A proline in the first turn of a helix marks this site on the target, an Asp23 family protein from Pseudonocardiaceae with a cell envelope-related function. Around it lie a short loop, several exposed valines and an arginine.

Target: MTAPLADTVAEAVLAHPAVHRLDPGPFGALASYLPGRRVEGVRAAGPGEPVEIGVVLKLGGPVPEVVADLRARVREVAGDVPVDVTVTDVVLAGDD

Starting nanobody: EVQLVESGGGLVQAGGSLRLSCVASGIIFSSILMAWYRQPPGNERDWVATILREYTEYADSVKGRFTVSRDNAKNTLYLQMNSLEPEDTATYYCWDDKGDIWGQGTLVTVSS

Predicted starting complex, target first:
């Protein structure tokens, strides 16, 4: 069984060292719904469709370069589709 | 078509100040992530400053001397550069995330 696209996208985003966490946005609406669970901070309906992610980033890197790298990582797993990255907050490493 | 146009560059003596402007047309100034980069002669393009809503960040080499800001009503991004040093000599570019585009650049030359 192939992992759901939303899980694959979430894994790729969370692997980035500048990502603190995925973030479902102010209304909690940015998510993918799966059997018995949801993937917060990722909207990935399927192959060929636009992908949206919400992230909280750690301080320390230029935000534009982090966003570009995240977009590229998402395209590696989701294909050549529009990728919308929303940075909801920037935190000091180790903040909660 | 989306375009970014930088201006405000020129020749300035060390210790001087310049204010760069970047006017966005055909977009999307509602884009929340914009940045300034610079390319010193013969070198790679380096990040200078970022603005994301109210959040700003700066390269270590320019902290305390440069200030990024924007005027959404005029679709304009600014870079205020103070206490300029010869090492600040470069072509300065603005960048917009949503279009993933660059302007043509404006040359800043800082003489001793």
């Amino acid at each position: 069984m192939t992992a759901p696209l939303a899980d694959t996208v979430a894994e790729a985003v969370l692997a980035h060292p500048a990502v603190h966490r995925l973030d479902p946005g102010p209304f909690g609406a940015l998510a993918s719904y799966l059997p018995g669970r949801r993937v917060e901070g990722v909207r990935a309906a399927g192959p060929g469709e636009p992908v949206e992610i919400g992230v909280v980033l750690k301080l320390g890197g230029p935000v534009p370069e982090v966003v570009a790298d995240l977009r590229a990582r998402v395209r590696e797993v989701a294909g050549d589709v529009p990728v919308d990255v929303t940075v909801t907050d920037v935190v000091l490493a180790g903040d909660d | 078509e989306v375009q970014l146009v930088e201006s405000g560059g020129g020749l300035v003596q060390a210790g001087g100040s310049l204010r760069l402007s970047c006017v966005a047309s055909g977009i999307i100034f509602s884009s929340i992530l914009m940045a300034w980069y610079r390319q010193p002669p013969g070198n790679e393009r380096d990040w200078v400053a970022t603005i994301l809503r109210e959040y700003t960040e700066y390269a270590d080499s320019v902290k305390g001397r440069f200030t990024v800001s924007r005027d959404n009503a005029k679709n304009t991004l600014y870079l205020q550069m103070n206490s300029l040093e010869p090492e600040d000599t470069a072509t300065y570019y603005c960048w917009d995330d949503k279009g993933d585009i660059w302007g043509q650049g404006t040359l800043v030359t800082v003489s001793s």

Numbering is sequential along each chain. All structures and outcomes here are computed, and none has been tested experimentally.

The target's proline, P64, initially lies against the binder's T50 and W95. The binder's L33 meets target V63, W47 and E57 meet target P62, L52 meets target V87, and Y55 covers target L59 and V90. In CDR3, D97 and K98 form salt bridges with target R71 and D84, respectively. Each variant alters the baseline, the best binder design so far.

## Variant 1

A35->M + E57->R + K98->R is predicted to destabilize binding. No reliable pose emerges. E57 in CDR2 accepts a hydrogen bond from the backbone of target V63, which an arginine side chain cannot do. That is a plausible cause, though the other two substitutions may contribute.

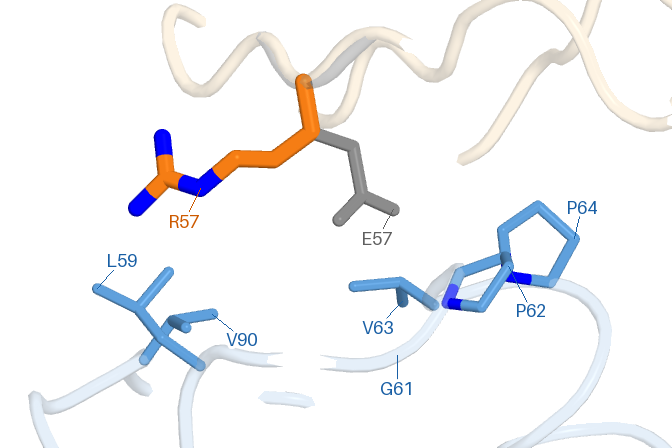
E57->R on the earlier pose near target P62, V63 and P64, with the old side chain gray, the new one orange and target residues blue. Here and below, any dashes link polar atoms that lie close in one sampled model; the text goes by what most predictions agree on, which may be fewer bonds.

## Variant 2

Under T50->K + D97->S, the modelled interaction is strongly disfavoured. The binder no longer docks convincingly. Lysine brings a long, charged chain to target P64, while serine gives up the salt bridge to target R71, and either could be costly.

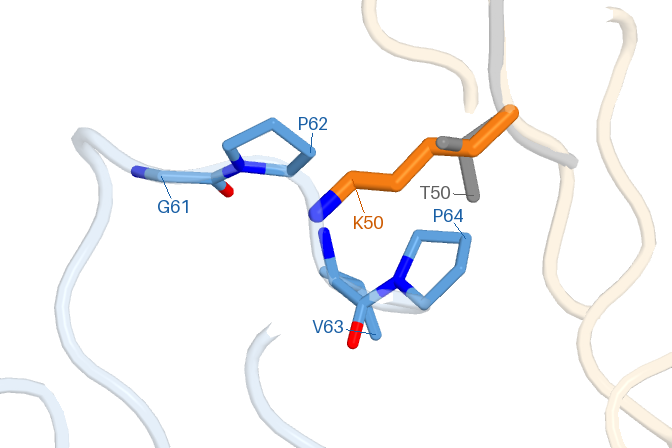
T50->K on the earlier pose, beside target P62, V63 and P64.

## Variant 3

Y55->S against the baseline gives a large predicted advantage to the baseline. This substitution alone leaves the pose uncertain. Serine is probably too small and polar to replace the CDR2 ring lying across target L59 and V90.

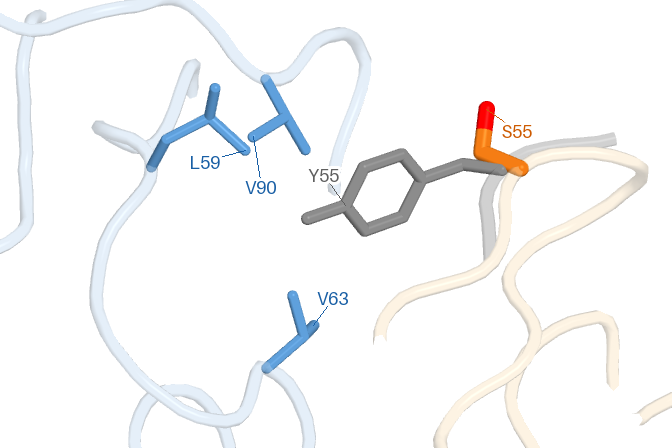
Y55->S on the earlier pose, with target L59 and V90.

## Variant 4

For R53->S + Y55->N, predicted binding deteriorates sharply. No dependable complex forms. R53 only grazes target V87, so the likelier cause is another polar replacement for the ring at 55.

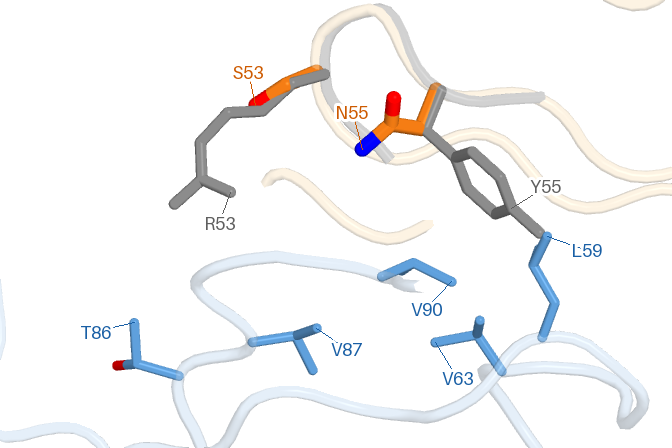
R53->S + Y55->N on the earlier pose, near target L59, V87 and V90.

## Variant 5

With T50->I, predicted binding suffers. Isoleucine might seem a good partner for target P64, yet the pose becomes unreliable. The space may be too tight for it, or the threonine hydroxyl may matter.

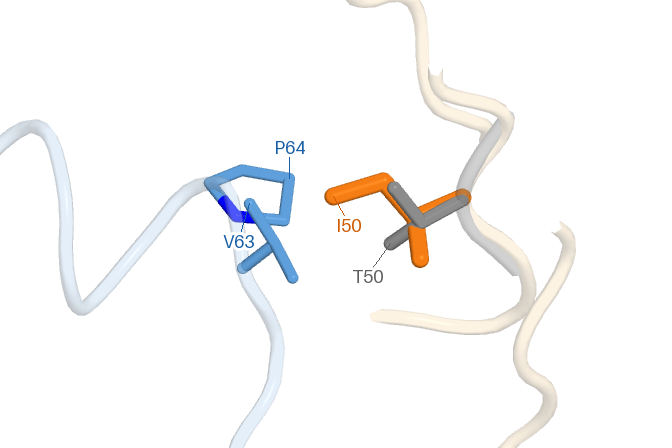
T50->I on the earlier pose, next to target V63 and P64.

## Variant 6

Of the baseline and R53->G + Y55->F, the better predicted binder is the variant. Phenylalanine still covers target L59 and V90, suggesting that the ring matters more than its hydroxyl. Glycine drops a marginal touch on target V87 and may relax CDR2, but the contacts do not explain the gain. Both substitutions enter the baseline.

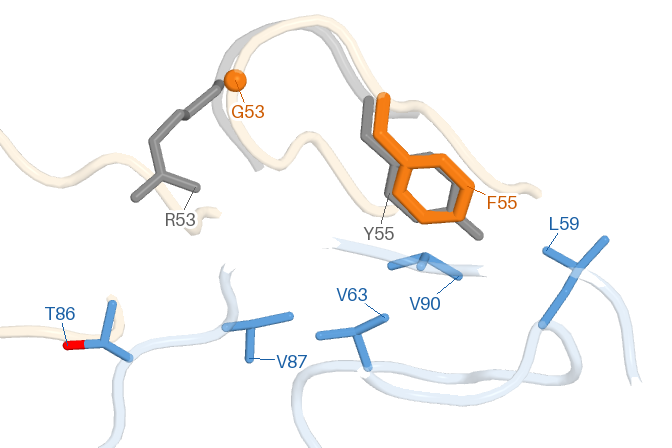
R53->G + Y55->F, with target L59, V87 and V90.

## Variant 7

D97->W + K98->V is predicted to be strongly destabilizing. The model finds no trustworthy pose. Hydrophobic side chains replace both CDR3 charges, presumably leaving target R71 and D84 without polar partners.

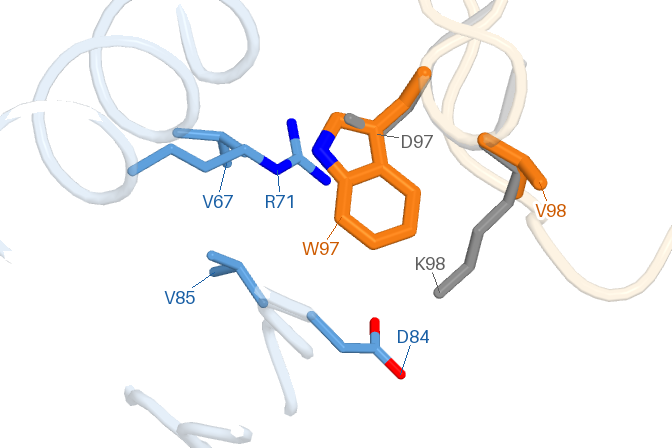
D97->W + K98->V on the earlier pose, facing target R71 and D84.

## Variant 8

Under L33->V + L52->F + F55->Y, the computed interaction is heavily disfavoured. The placement is unresolved. Tyrosine has already been accommodated at 55, so suspicion falls on the shorter reach toward target V63 and the extra bulk at target V87.

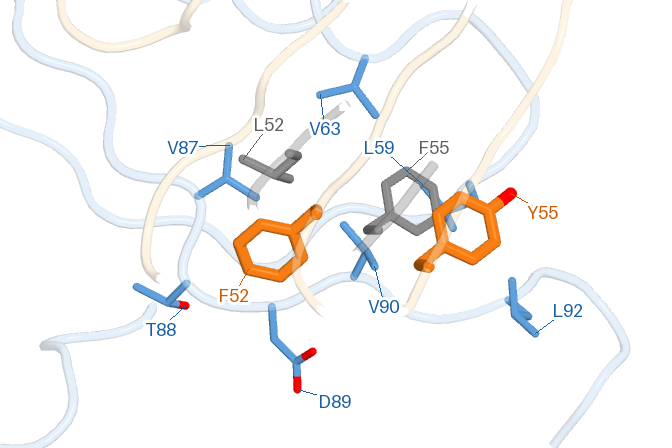
L52->F + F55->Y, near target L59, V87 and V90.

## Variant 9

L52->F + K98->H against the baseline leaves the predicted advantage with the baseline. The pose shifts: F52 lies on target T88, D89 and V90 instead of V87, and H98 only brushes target D84. The binder's L33, Y37 and W95 gain packing, but T50 leaves target P64, and E57 loses target P62 and its backbone hydrogen bond. The new contacts apparently fail to compensate.

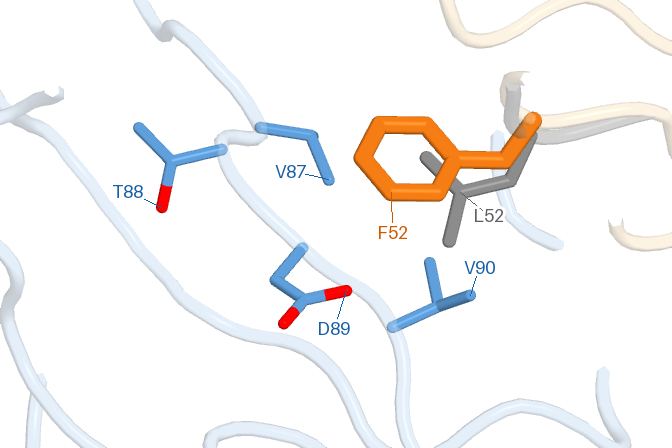
L52->F beside target V87, T88, D89 and V90, with the old binder laid onto the new pose.

## Variant 10

For A35->E + F55->Y, binding is expected to deteriorate. Y55 retains target L59 and V90. In CDR1, where alanine skims target P64, glutamate presses on target V63, an awkward place for a charge. That may drive the shift in pose, which pulls the binder's W47, T50 and L52 from their partners despite new packing elsewhere.

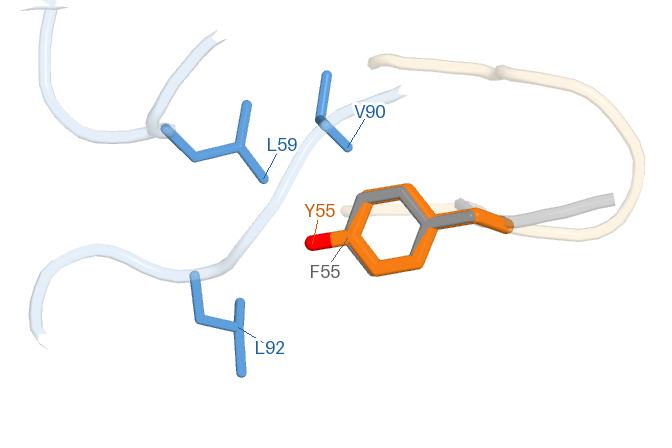
F55->Y beside target L59 and V90, with the old binder laid onto the new pose.

## Variant 11

With T50->W + F55->Y + K98->V, modelled binding suffers badly. No clear docking remains. Tryptophan probably crowds target P64, although valine also removes the salt bridge to target D84.

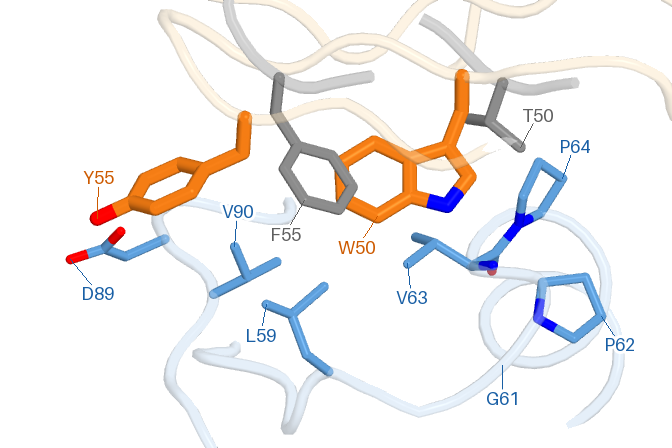
T50->W + F55->Y, around target L59, P64 and V90.

## Variant 12

Between the baseline and L52->I + E57->N, the better predicted binder is the baseline, by far. The pose is unsettled. Asparagine may fall short of the backbone of target V63, which glutamate reaches, and isoleucine changes the shape presented to target V87.

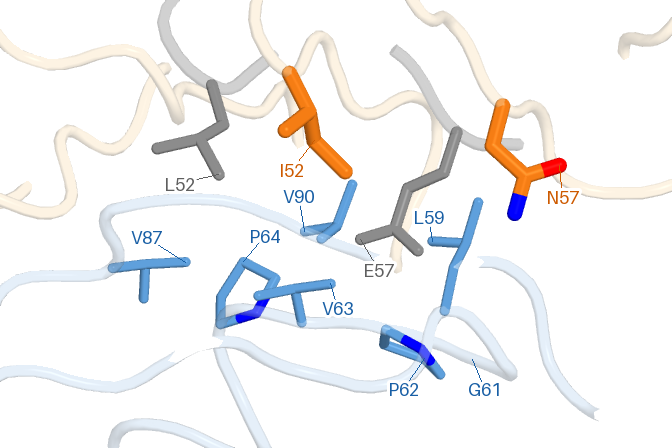
L52->I + E57->N, with target P62, V63 and V87.

## Variant 13

F55->Y + T56->I + D97->N is predicted to stabilize binding. Y55 keeps the same packing, and position 56 makes no lasting contact before or after. N97 trades the salt bridge for side-chain and backbone hydrogen bonds with target R71, plus one to the backbone of target V85. An amide both donates and accepts, which may suit this spot.

The binder's Y37 also gains target P64 and E65, and its D100 meets target R71, while K98 loses its bridge to target D84. No substitution can take sole credit, and all three carry forward.

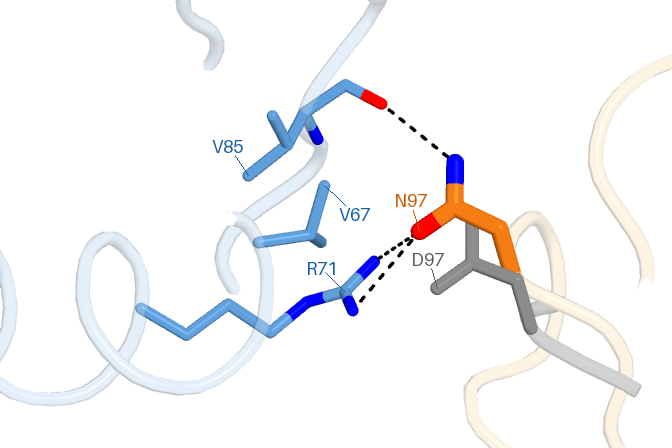
D97->N, with target V67, R71 and V85.

## Variant 14

Under A35->L + T50->V + Y55->Q, the predicted interaction is strongly disfavoured. No credible pose appears. Losing the ring over target L59 and V90 could be enough, but both side chains near target P64 change too.

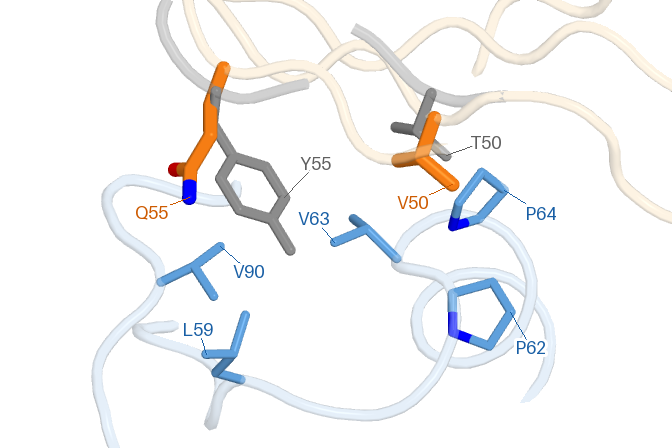
T50->V + Y55->Q on the earlier pose, near target L59, P64 and V90.

## Variant 15

L33->D + N97->L against the baseline gives the baseline a wide predicted advantage. The docking is indeterminate. Both changes look mismatched: a charge faces hydrophobic target V63, and leucine's side chain cannot hydrogen-bond to target R71 or V85.

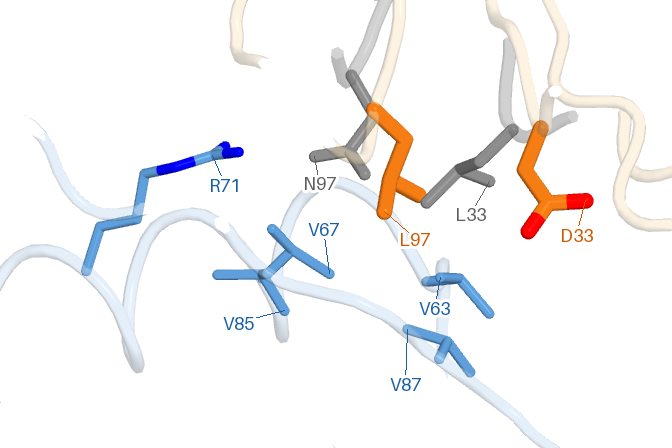
L33->D + N97->L, with target V63, R71 and V85.

## Variant 16

For L33->P, binding is expected to deteriorate severely. This single change leaves no well-defined pose. Proline lacks leucine's reach toward target V63 and may also distort the backbone at the end of CDR1.

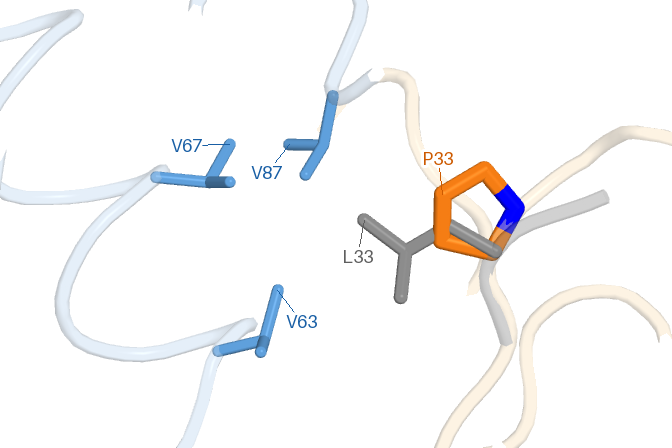
L33->P on the earlier pose, near target V63, V67 and V87.

## Variant 17

With I32->K, predicted binding improves. Isoleucine in CDR1 only just reaches target V87, and lysine holds no consistent contact, so the contacts offer no explanation. Perhaps a polar residue suits this peripheral position. K32 joins the baseline.

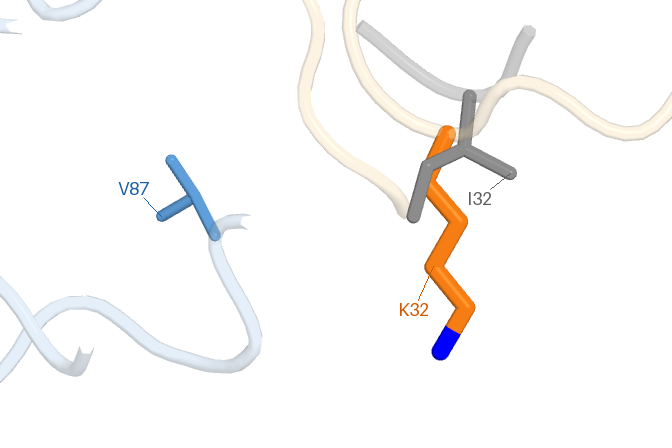
I32->K near target V87.

## Variant 18

Of the baseline and T50->S + Y55->L + E57->F, the baseline is much the better predicted binder. The variant cannot be placed with confidence. It trims the side chain on target P64, removes the ring over target L59 and V90, and loses the acceptor for target V63, so the causes are inseparable.

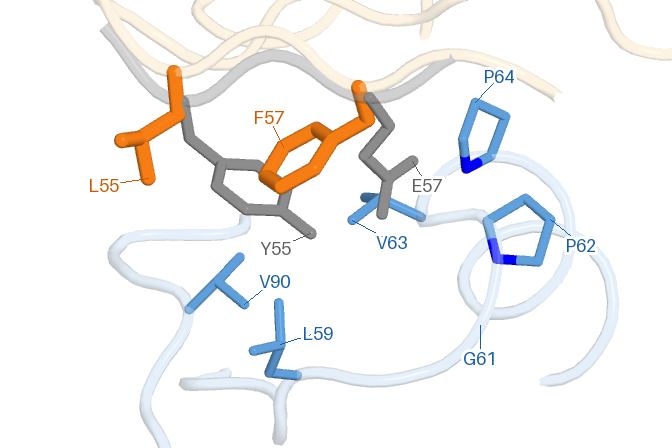
Y55->L + E57->F on the earlier pose, with target L59, P62, V63 and V90.

## Variant 19

Y55->N + E57->G is predicted to destabilize binding greatly. No convincing complex is found, probably because CDR2 surrenders both its aromatic packing and its hold on target P62 and V63.

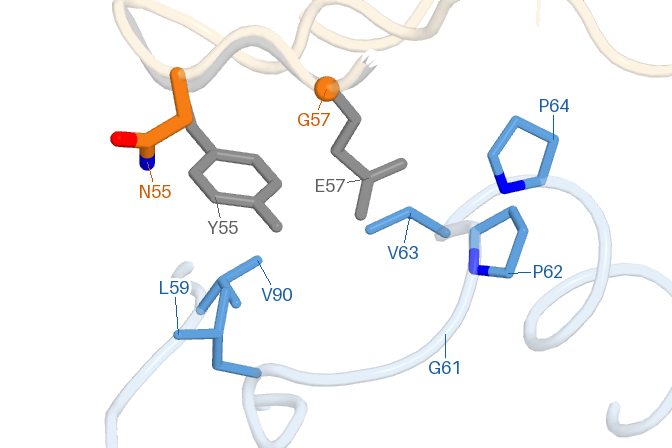
Y55->N + E57->G on the earlier pose, with target L59, P62, V63 and V90.

## What the target wants

The best design is variant 17, which carries I32->K + R53->G + T56->I + D97->N. Its interface is modelled with confidence, and it is predicted to bind far better than the start.

Final nanobody: EVQLVESGGGLVQAGGSLRLSCVASGIIFSSKLMAWYRQPPGNERDWVATILGEYIEYADSVKGRFTVSRDNAKNTLYLQMNSLEPEDTATYYCWDNKGDIWGQGTLVTVSS

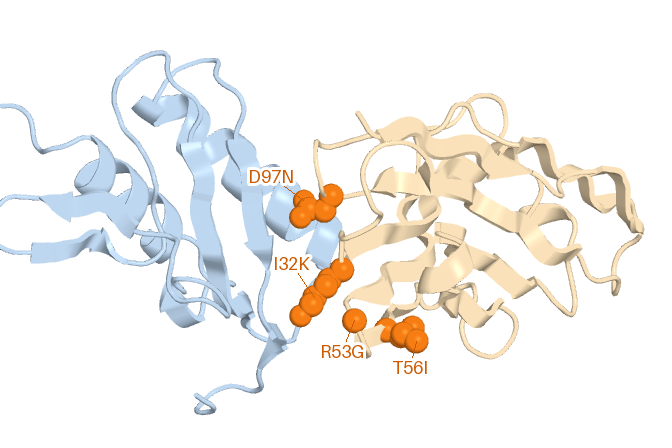
The final complex, with the target pale blue, the binder pale orange and side chains that differ from the start as orange spheres.

The predictions favour enclosing target P64 with the binder's Y37, W47 and W95 and a compact threonine at 50, with Y37 also hydrogen-bonding to target E65. They favour an aromatic ring at 55, tyrosine or phenylalanine, over target L59 and V90, and leucines at 33 and 52 against target V63 and V87. Two polar anchors complete the interface: E57 at the backbone of target V63, and N97 at target R71 and V85. The salt bridge from K98 appears dispensable.

The predictions argue against losing the ring at 55, replacing T50 or putting proline at 33. On weaker evidence, from combined substitutions, they also disfavour enlarging A35, replacing L52 or E57, a charge at 33 and a hydrophobic residue at 97. The room for change seems to lie mostly at the rim, at binder positions 32, 53 and 56.